# Antibody mutations against a Ferrimonas replication region DNA-binding N-terminal domain

Target, the replication region DNA-binding N-term from Ferrimonas: MNQDILLALAKLHHQGHEVTLARLKGAATGRHPMPALIQAIKAYQADPQAVLAQLPLPETPPSPAPQQEDRLAQLERQVALLSARLEALEAKLR

Starting antibody Fv, numbered sequentially along each chain: VH: EVQLVESGGGLVQPGGSLRLSCAASGFTVSNHPIHWVRQAPGKGLEWVAYISVKFEGISYADSVKGRFTISADTSKNTAYLQMNSLRAEDTAVYYCARFDYANGKYNFYWGQGTLVTVSS VL: DIQMTQSPSSLSASVGDRVTITCRASQSISSSLAWYQQKPGKAPKLLIYSASSLQSGVPSRFSGSRSGTDFTLTISSLQPEDFATYYCQQYFKRPYTFGQGTKVEIK

Structure prediction before any mutation:
């Protein structure tokens, strides 16, 4: 599928718009043959997630090299989560 | 490694407000949508809200429209759920999640949840 | 909104039993259906996506199938670690609704 059509489908999908020919034509960059737009709409209607899965998205930038501060923050989150679960469990045992 | 960590839960009175945070790592919130899903004690799962920064999409479940606002800060790689006018029925564990269909993959990741209790 | 009707609400089974759980969508959702396992105090764990695709690291005794708007999760030989609550979720159209859950208990 043409990348401009695919990006337009993704935009309409994520904004919650019904995918219509008029909206797809307006959202897609450049001119596209009517048959290509109709085929894209049919493919999307049949299986939206399979069509959207074709969309290439940028890879996540590499995480910064592990630093003592990052590990400390991560551990503090884990402690907070475990403390909250322990408090909830203790409340149930009352 | 993809990780989602919720925070900001706690006890709040009816009519009060609370802001939940979802810190993401191993991916960017600028490219991948974030969802909030909640589970009342002893109950099932309820989808709450969604944000796509890349495609400028936001939506809410009817049960929270007008009271909850989802947002993201891409510089902190964090999504937020601002909860206003809280009611007893909003009491739940709140999960943030990534449900992603891109790069030929389906990715379903959940945080561990944060408890919100709305009680006098 | 797309309603997901899950059945049964609970069941009792023995280790080694074949267990079948169903979800029916109120309208076509294509194959945009996930199955989750949830144990008390834990986040849901994905088992099946796209109706029938097994998630990496999930035992092969779990399988999913689709017939029109009817979706089935099958556990071919129940193990002690499989006692949990199971949910289906449609992700065809927001709001991404869940079935009400099926609690699988030891007999």

All structures and changes in binding were computed, and none was checked by experiment.

## 1. Heavy S52T

Heavy S52T ranked worse than the starting design, the initial reference. Like serine, the threonine rested against target His14, but the pose moved, and heavy His32 and Gly104 lost their contacts with target Leu57 and Ala53, respectively. The extra methyl group may have fitted poorly beside the histidine.

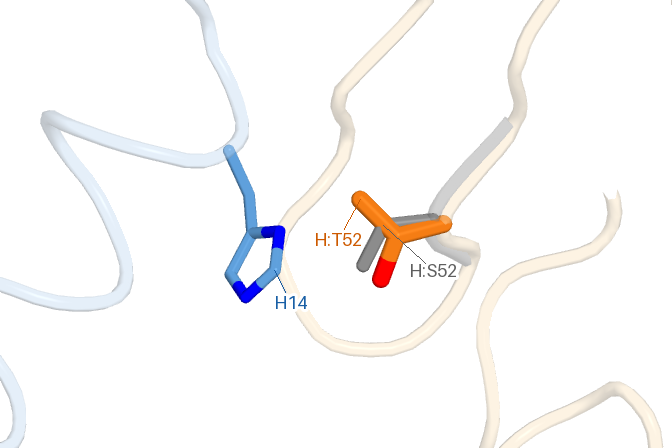
Heavy S52T beside target His14, with the old side chain gray, the new one orange and target residues blue. Each close-up shows one of several predicted models, with close polar atoms joined by dashes; some don't hold up in repeat predictions, and the text doesn't count them.

## 2. Heavy F55L/light F92I

With heavy F55L/light F92I, predicted binding was far weaker. Heavy Phe55 had lain against target Ala10, Lys11, His14 and Leu55, and light Phe92 against target Pro48. The variant could not be placed reliably on the target. The aliphatic replacements may have covered these surfaces less well, although their effects were not separated.

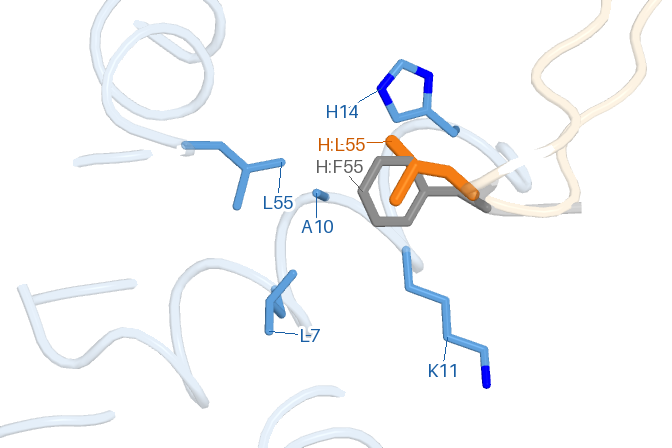
Heavy F55L with target Leu7, Ala10, Lys11, His14 and Leu55.

## 3. Heavy Y50N

Heavy Y50N ranked better and became the reference. The tyrosine had touched and hydrogen-bonded to target His14, whereas the asparagine made no lasting contact. Heavy Tyr101 gained a backbone hydrogen bond with target Ala53, and heavy His32 left target Leu57. Removing the ring may have eased crowding, but the contacts did not clearly explain the gain.

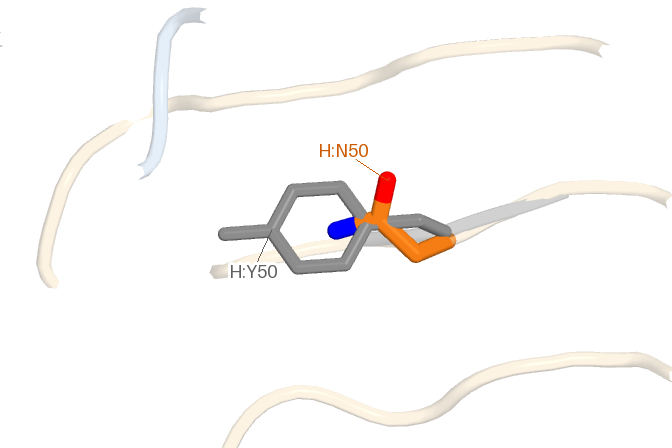
Heavy Y50N, with no target residue near enough to be drawn.

## 4. Heavy E56H/light R94N

Predicted affinity fell with heavy E56H/light R94N. Heavy position 56 only grazed target Gln15 before and after. Light Asn94 kept the arginine's hydrogen bond to the target His13 backbone but gave up its bonding and packing with target His14. The pose shifted, and the heavy CDR-H3 loop lost contacts with target Ala53 and Leu57. Either mutation could have been responsible.

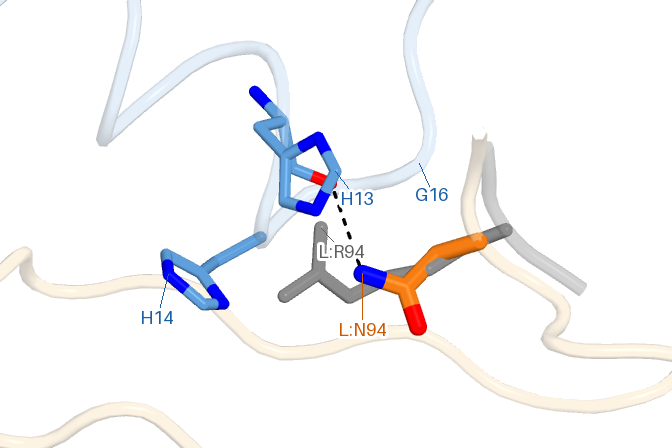
Light R94N with target His13, His14 and Gly16.

## 5. Heavy Y106F

Heavy Y106F ranked about level with the reference and was not kept. The pose moved and the hydrogen bonds to the backbone of target Gln49 and Ala50 disappeared, but the ring still lay against target Gln49 and Ala53. The hydroxyl therefore seemed dispensable.

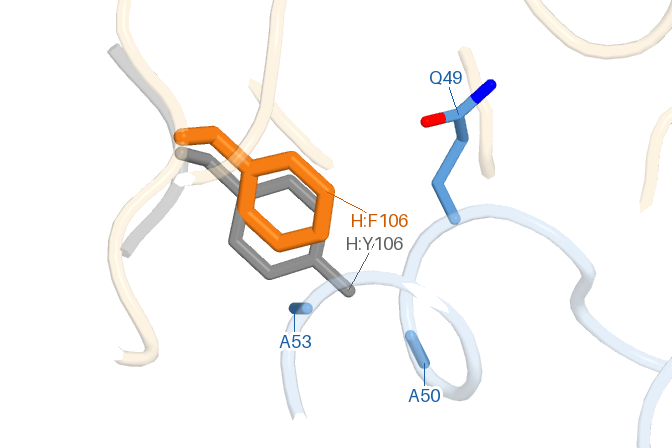
Heavy Y106F with target Gln49, Ala50 and Ala53.

## 6. Heavy F55D

Heavy F55D was predicted to bind far more weakly. No dependable model of the complex emerged. The phenylalanine had covered target Ala10, Lys11, His14 and Leu55, and a short, charged side chain was probably a poor match for that largely nonpolar surface, despite the nearby lysine.

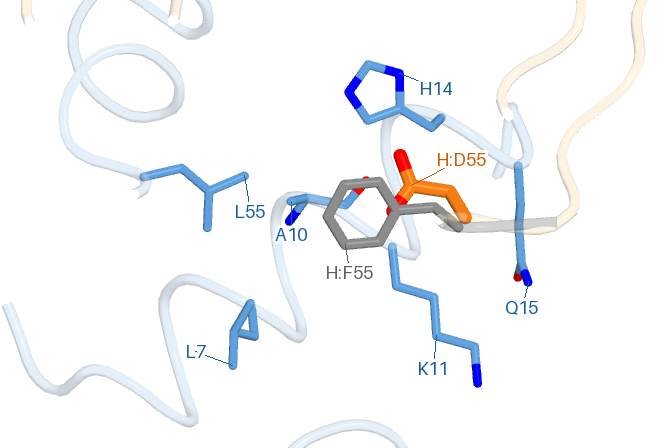
Heavy F55D with target Leu7, Ala10, Lys11, His14, Gln15 and Leu55.

## 7. Light S32A/S50D

Light S32A/S50D was far inferior by the score. Light Ser32 had only brushed target Asp47 and Gln49, and light Ser50 had no persistent contact, yet the variant's placement became uncertain. A new negative charge in the vicinity of target Asp47 may have been unfavorable, but these sparse contacts could not account for the size of the drop.

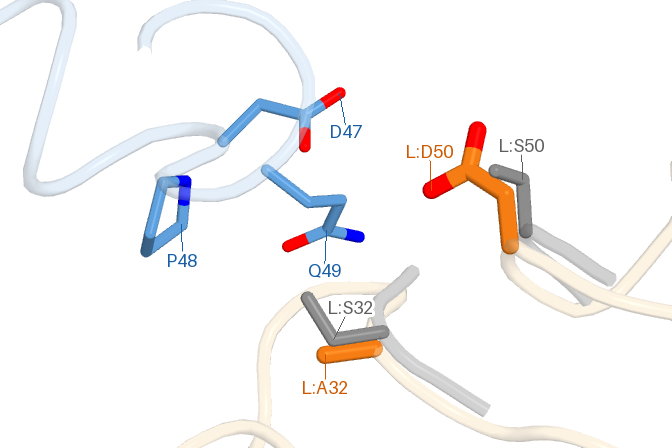
Light S32A/S50D with target Asp47, Pro48 and Gln49.

## 8. Heavy N31Y

Predicted affinity rose with heavy N31Y, which joined heavy Y50N in the reference. The asparagine had touched only target Pro58, while the tyrosine spanned Leu57 and Pro58, a nonpolar stretch of loop that plausibly suited its ring. In the shifted pose, heavy His32 met target Leu57 and Glu59 and hydrogen-bonded to the Pro58 backbone. These gains apparently outweighed contacts lost by heavy Lys54, Tyr101 and Tyr106.

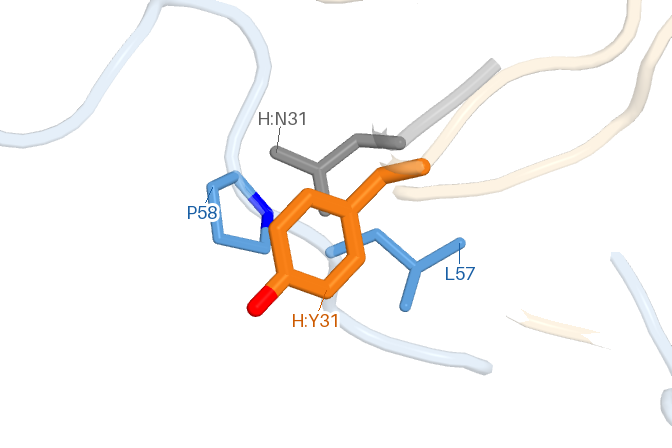
Heavy N31Y with target Leu57 and Pro58.

## 9. Light S32T/R94T

Light S32T/R94T ranked worse. Light position 32 remained marginal to the interface. Light Thr94 bonded to the backbone of target His13 and Gly16 but lacked the arginine's contacts with target His14. New hydrogen bonds formed elsewhere as the pose moved, while heavy Phe55 lost target Lys11 and Gln15. Poorer coverage around target His14 may have contributed, though neither mutation was tested alone.

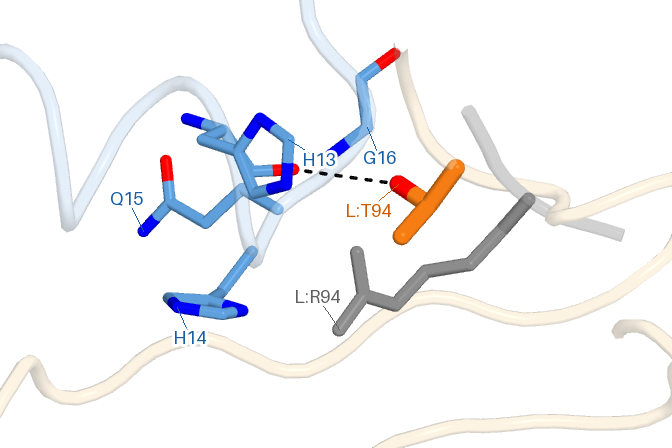
Light R94T with target His13, His14, Gln15 and Gly16.

## 10. Light Y96P

Light Y96P left predicted binding essentially unchanged and was not adopted. Proline could not replace the tyrosine's hydrogen bond to target His13, and some heavy-chain packing was lost, while light Tyr91 gained a backbone hydrogen bond to target Gln49. The bond to His13 thus appeared nonessential.

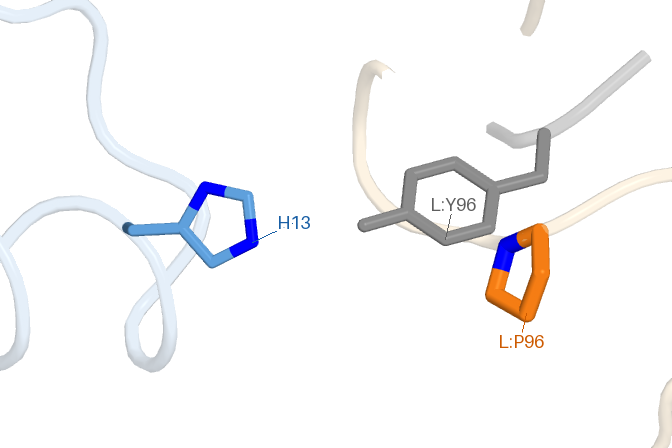
Light Y96P beside target His13.

## 11. Light S32Y

Light S32Y was predicted to bind more weakly. The serine had scarcely reached target Gln49, whereas the tyrosine pressed against Asp47 and Gln49 and hydrogen-bonded to Asp47. However, the pose moved, parting heavy Tyr101 from target Gln49 and Leu52, and heavy Pro33 from target His14. The bulky ring seemed to make its contacts at the expense of others.

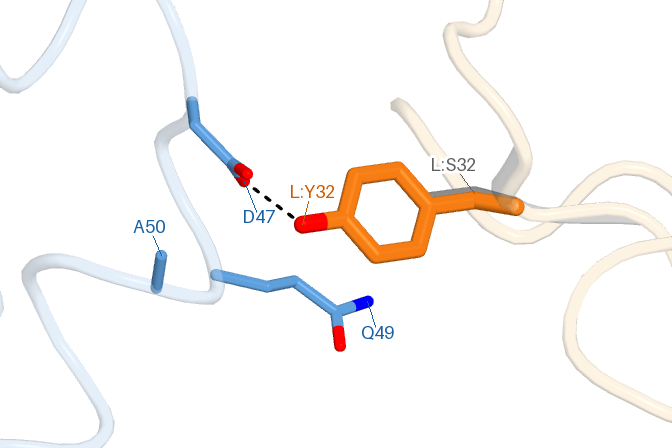
Light S32Y with target Asp47, Gln49 and Ala50.

## 12. Heavy H32G/light S30L

Predicted affinity fell sharply with heavy H32G/light S30L. Glycine retained none of the histidine's contacts with target Leu57, Pro58 and Glu59, and the salt bridge from heavy Arg98 to target Glu59 vanished as the pose shifted. Light Leu30 traded the serine's hydrogen bond to the target Ala46 backbone for packing against Gln45 and Pro48. The loosened hold on the target loop was a likely cause, but was not isolated.

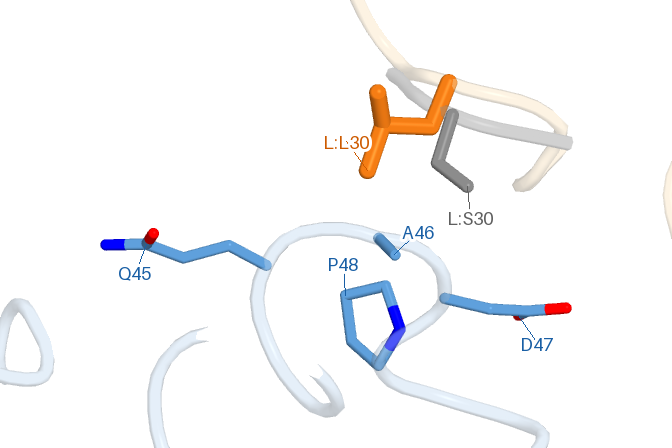
Light S30L with target Gln45, Ala46, Asp47 and Pro48.

## 13. Heavy R98D/A102L

Heavy R98D/A102L ranked far worse. Aspartate at heavy position 98 removed the salt bridge to target Glu59 and may have repelled that residue. Heavy Leu102 touched target Leu57, as alanine had, but the pose changed and heavy His32 lost its contacts with target Leu57, Pro58 and Glu59. Charge reversal, added bulk or both could have disturbed this region.

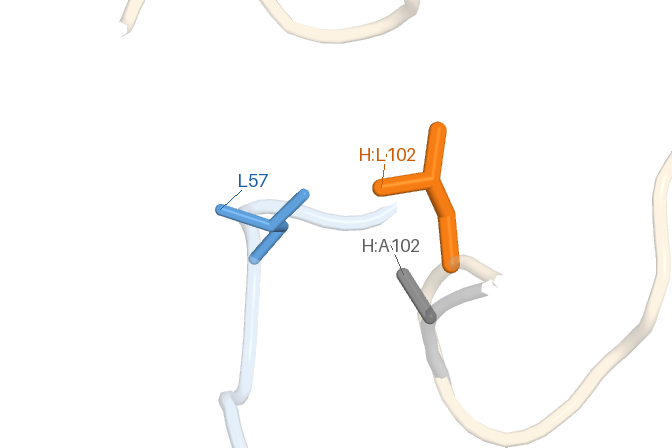
Heavy A102L beside target Leu57.

## 14. Heavy G26K

Heavy G26K made no appreciable difference to the score, and the reference stood. The glycine had skimmed target Glu59, and the lysine only skimmed target Pro62. It formed no salt bridge, consistent with a position at the edge of the interface.

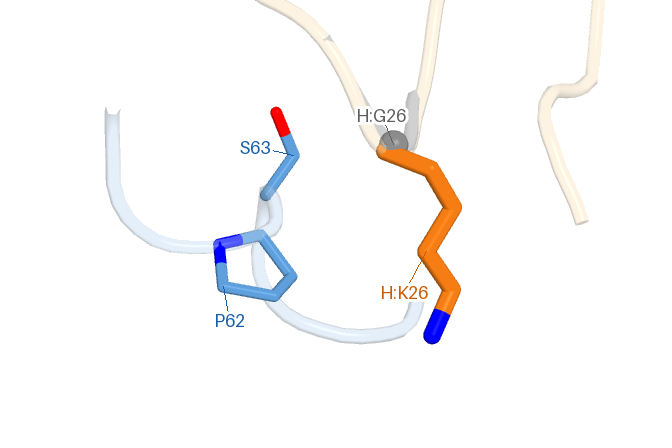
Heavy G26K with target Pro62 and Ser63.

## 15. Heavy Y31D

Predicted binding was far weaker with heavy Y31D. The tyrosine had covered target Leu57 and Pro58, and its replacement left no trustworthy pose. Since the similarly sized, neutral asparagine had supported a pose earlier, the negative charge probably added to the cost of losing the ring, perhaps by repelling target Glu59.

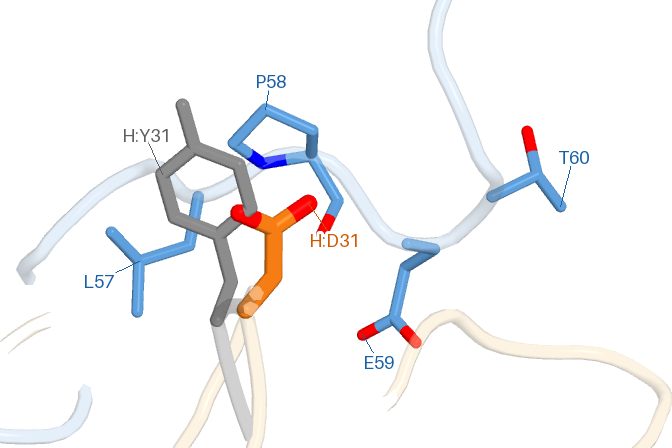
Heavy Y31D with target Leu57, Pro58, Glu59 and Thr60.

## 16. Heavy Y101T/light R94L

Heavy Y101T/light R94L was superior by the score, and both mutations entered the reference. Heavy Thr101 lost the tyrosine's contact with target Leu52, but still met Gln49 and Ala53 and added hydrogen bonds to the Gln49 backbone and side chain. Light Leu94 gave up the arginine's hydrogen bonds and lay against target His14 and Gly16, preserving the His14 packing that asparagine and threonine had lacked. Light Tyr91 gained a backbone bond to target Gln49, while light Ser30 and Ser31 lost their hydrogen bonds. The gain could not be assigned to either mutation alone.

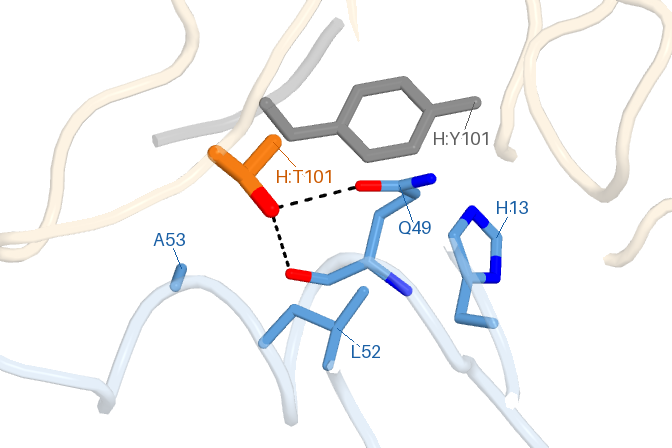
Heavy Y101T with target His13, Gln49, Leu52 and Ala53.

## 17. Heavy Y106G

Predicted affinity fell with heavy Y106G, which was discarded. The ring's contact with target Gln49 disappeared, as did heavy Thr101's hydrogen bonds and packing there, although heavy His32 regained target Glu59. Given the earlier tolerance of phenylalanine, the ring probably helped both to cover Gln49 and to hold CDR-H3 in shape.

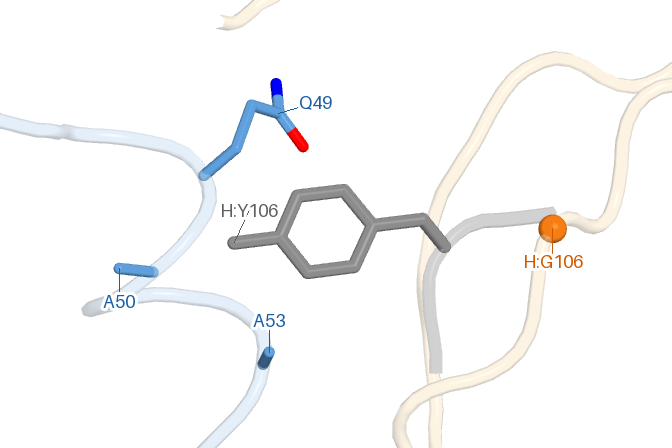
Heavy Y106G with target Gln49, Ala50 and Ala53.

## Final design and target preferences

Design 16 was the best overall. It carried heavy N31Y/Y50N/Y101T and light R94L, ranked far better than the start and had a confidently predicted interface.

Final sequence: VH: EVQLVESGGGLVQPGGSLRLSCAASGFTVSYHPIHWVRQAPGKGLEWVANISVKFEGISYADSVKGRFTISADTSKNTAYLQMNSLRAEDTAVYYCARFDTANGKYNFYWGQGTLVTVSS VL: DIQMTQSPSSLSASVGDRVTITCRASQSISSSLAWYQQKPGKAPKLLIYSASSLQSGVPSRFSGSRSGTDFTLTISSLQPEDFATYYCQQYFKLPYTFGQGTKVEIK

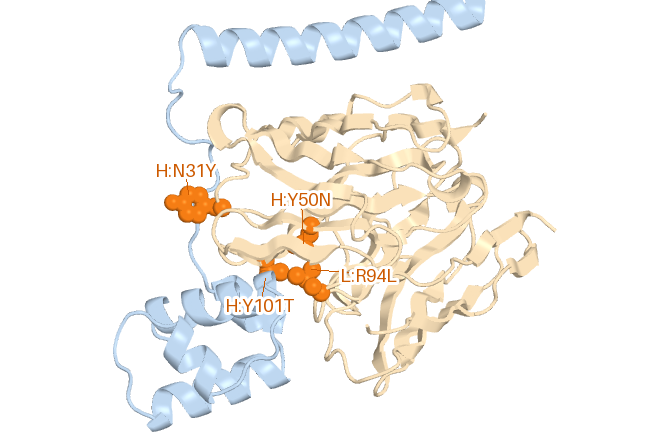
The final complex, with the target pale blue, the antibody pale orange and side chains that differ from the start as orange spheres.

The predictions favored complementary coverage of three target regions. Around target Ala10, Lys11 and His14, they favored phenylalanine at heavy 55, serine over threonine at heavy 52 and asparagine over tyrosine at heavy 50. Leucine at light 94, tested only alongside another mutation, kept His14 covered.

Around target Gln49 and Ala53, the favored arrangement combined a hydrogen-bonding threonine at heavy 101, also tested only in a pair, with an aromatic ring at heavy 106. Heavy Asn103 and Gly104 supplied backbone hydrogen bonds, and light Tyr91 and Phe92 lay against target Gln49 and Pro48, respectively.

Along the target loop from Leu57 to Glu59, the predictions favored tyrosine at heavy 31. Paired mutations also suggested keeping histidine at heavy 32 and the positive charge of heavy Arg98 opposite target Glu59.

The predictions disfavored aspartate at heavy 31 or 55, glycine at heavy 106 and a bulky ring at light 32, where added contacts came with a worse rank.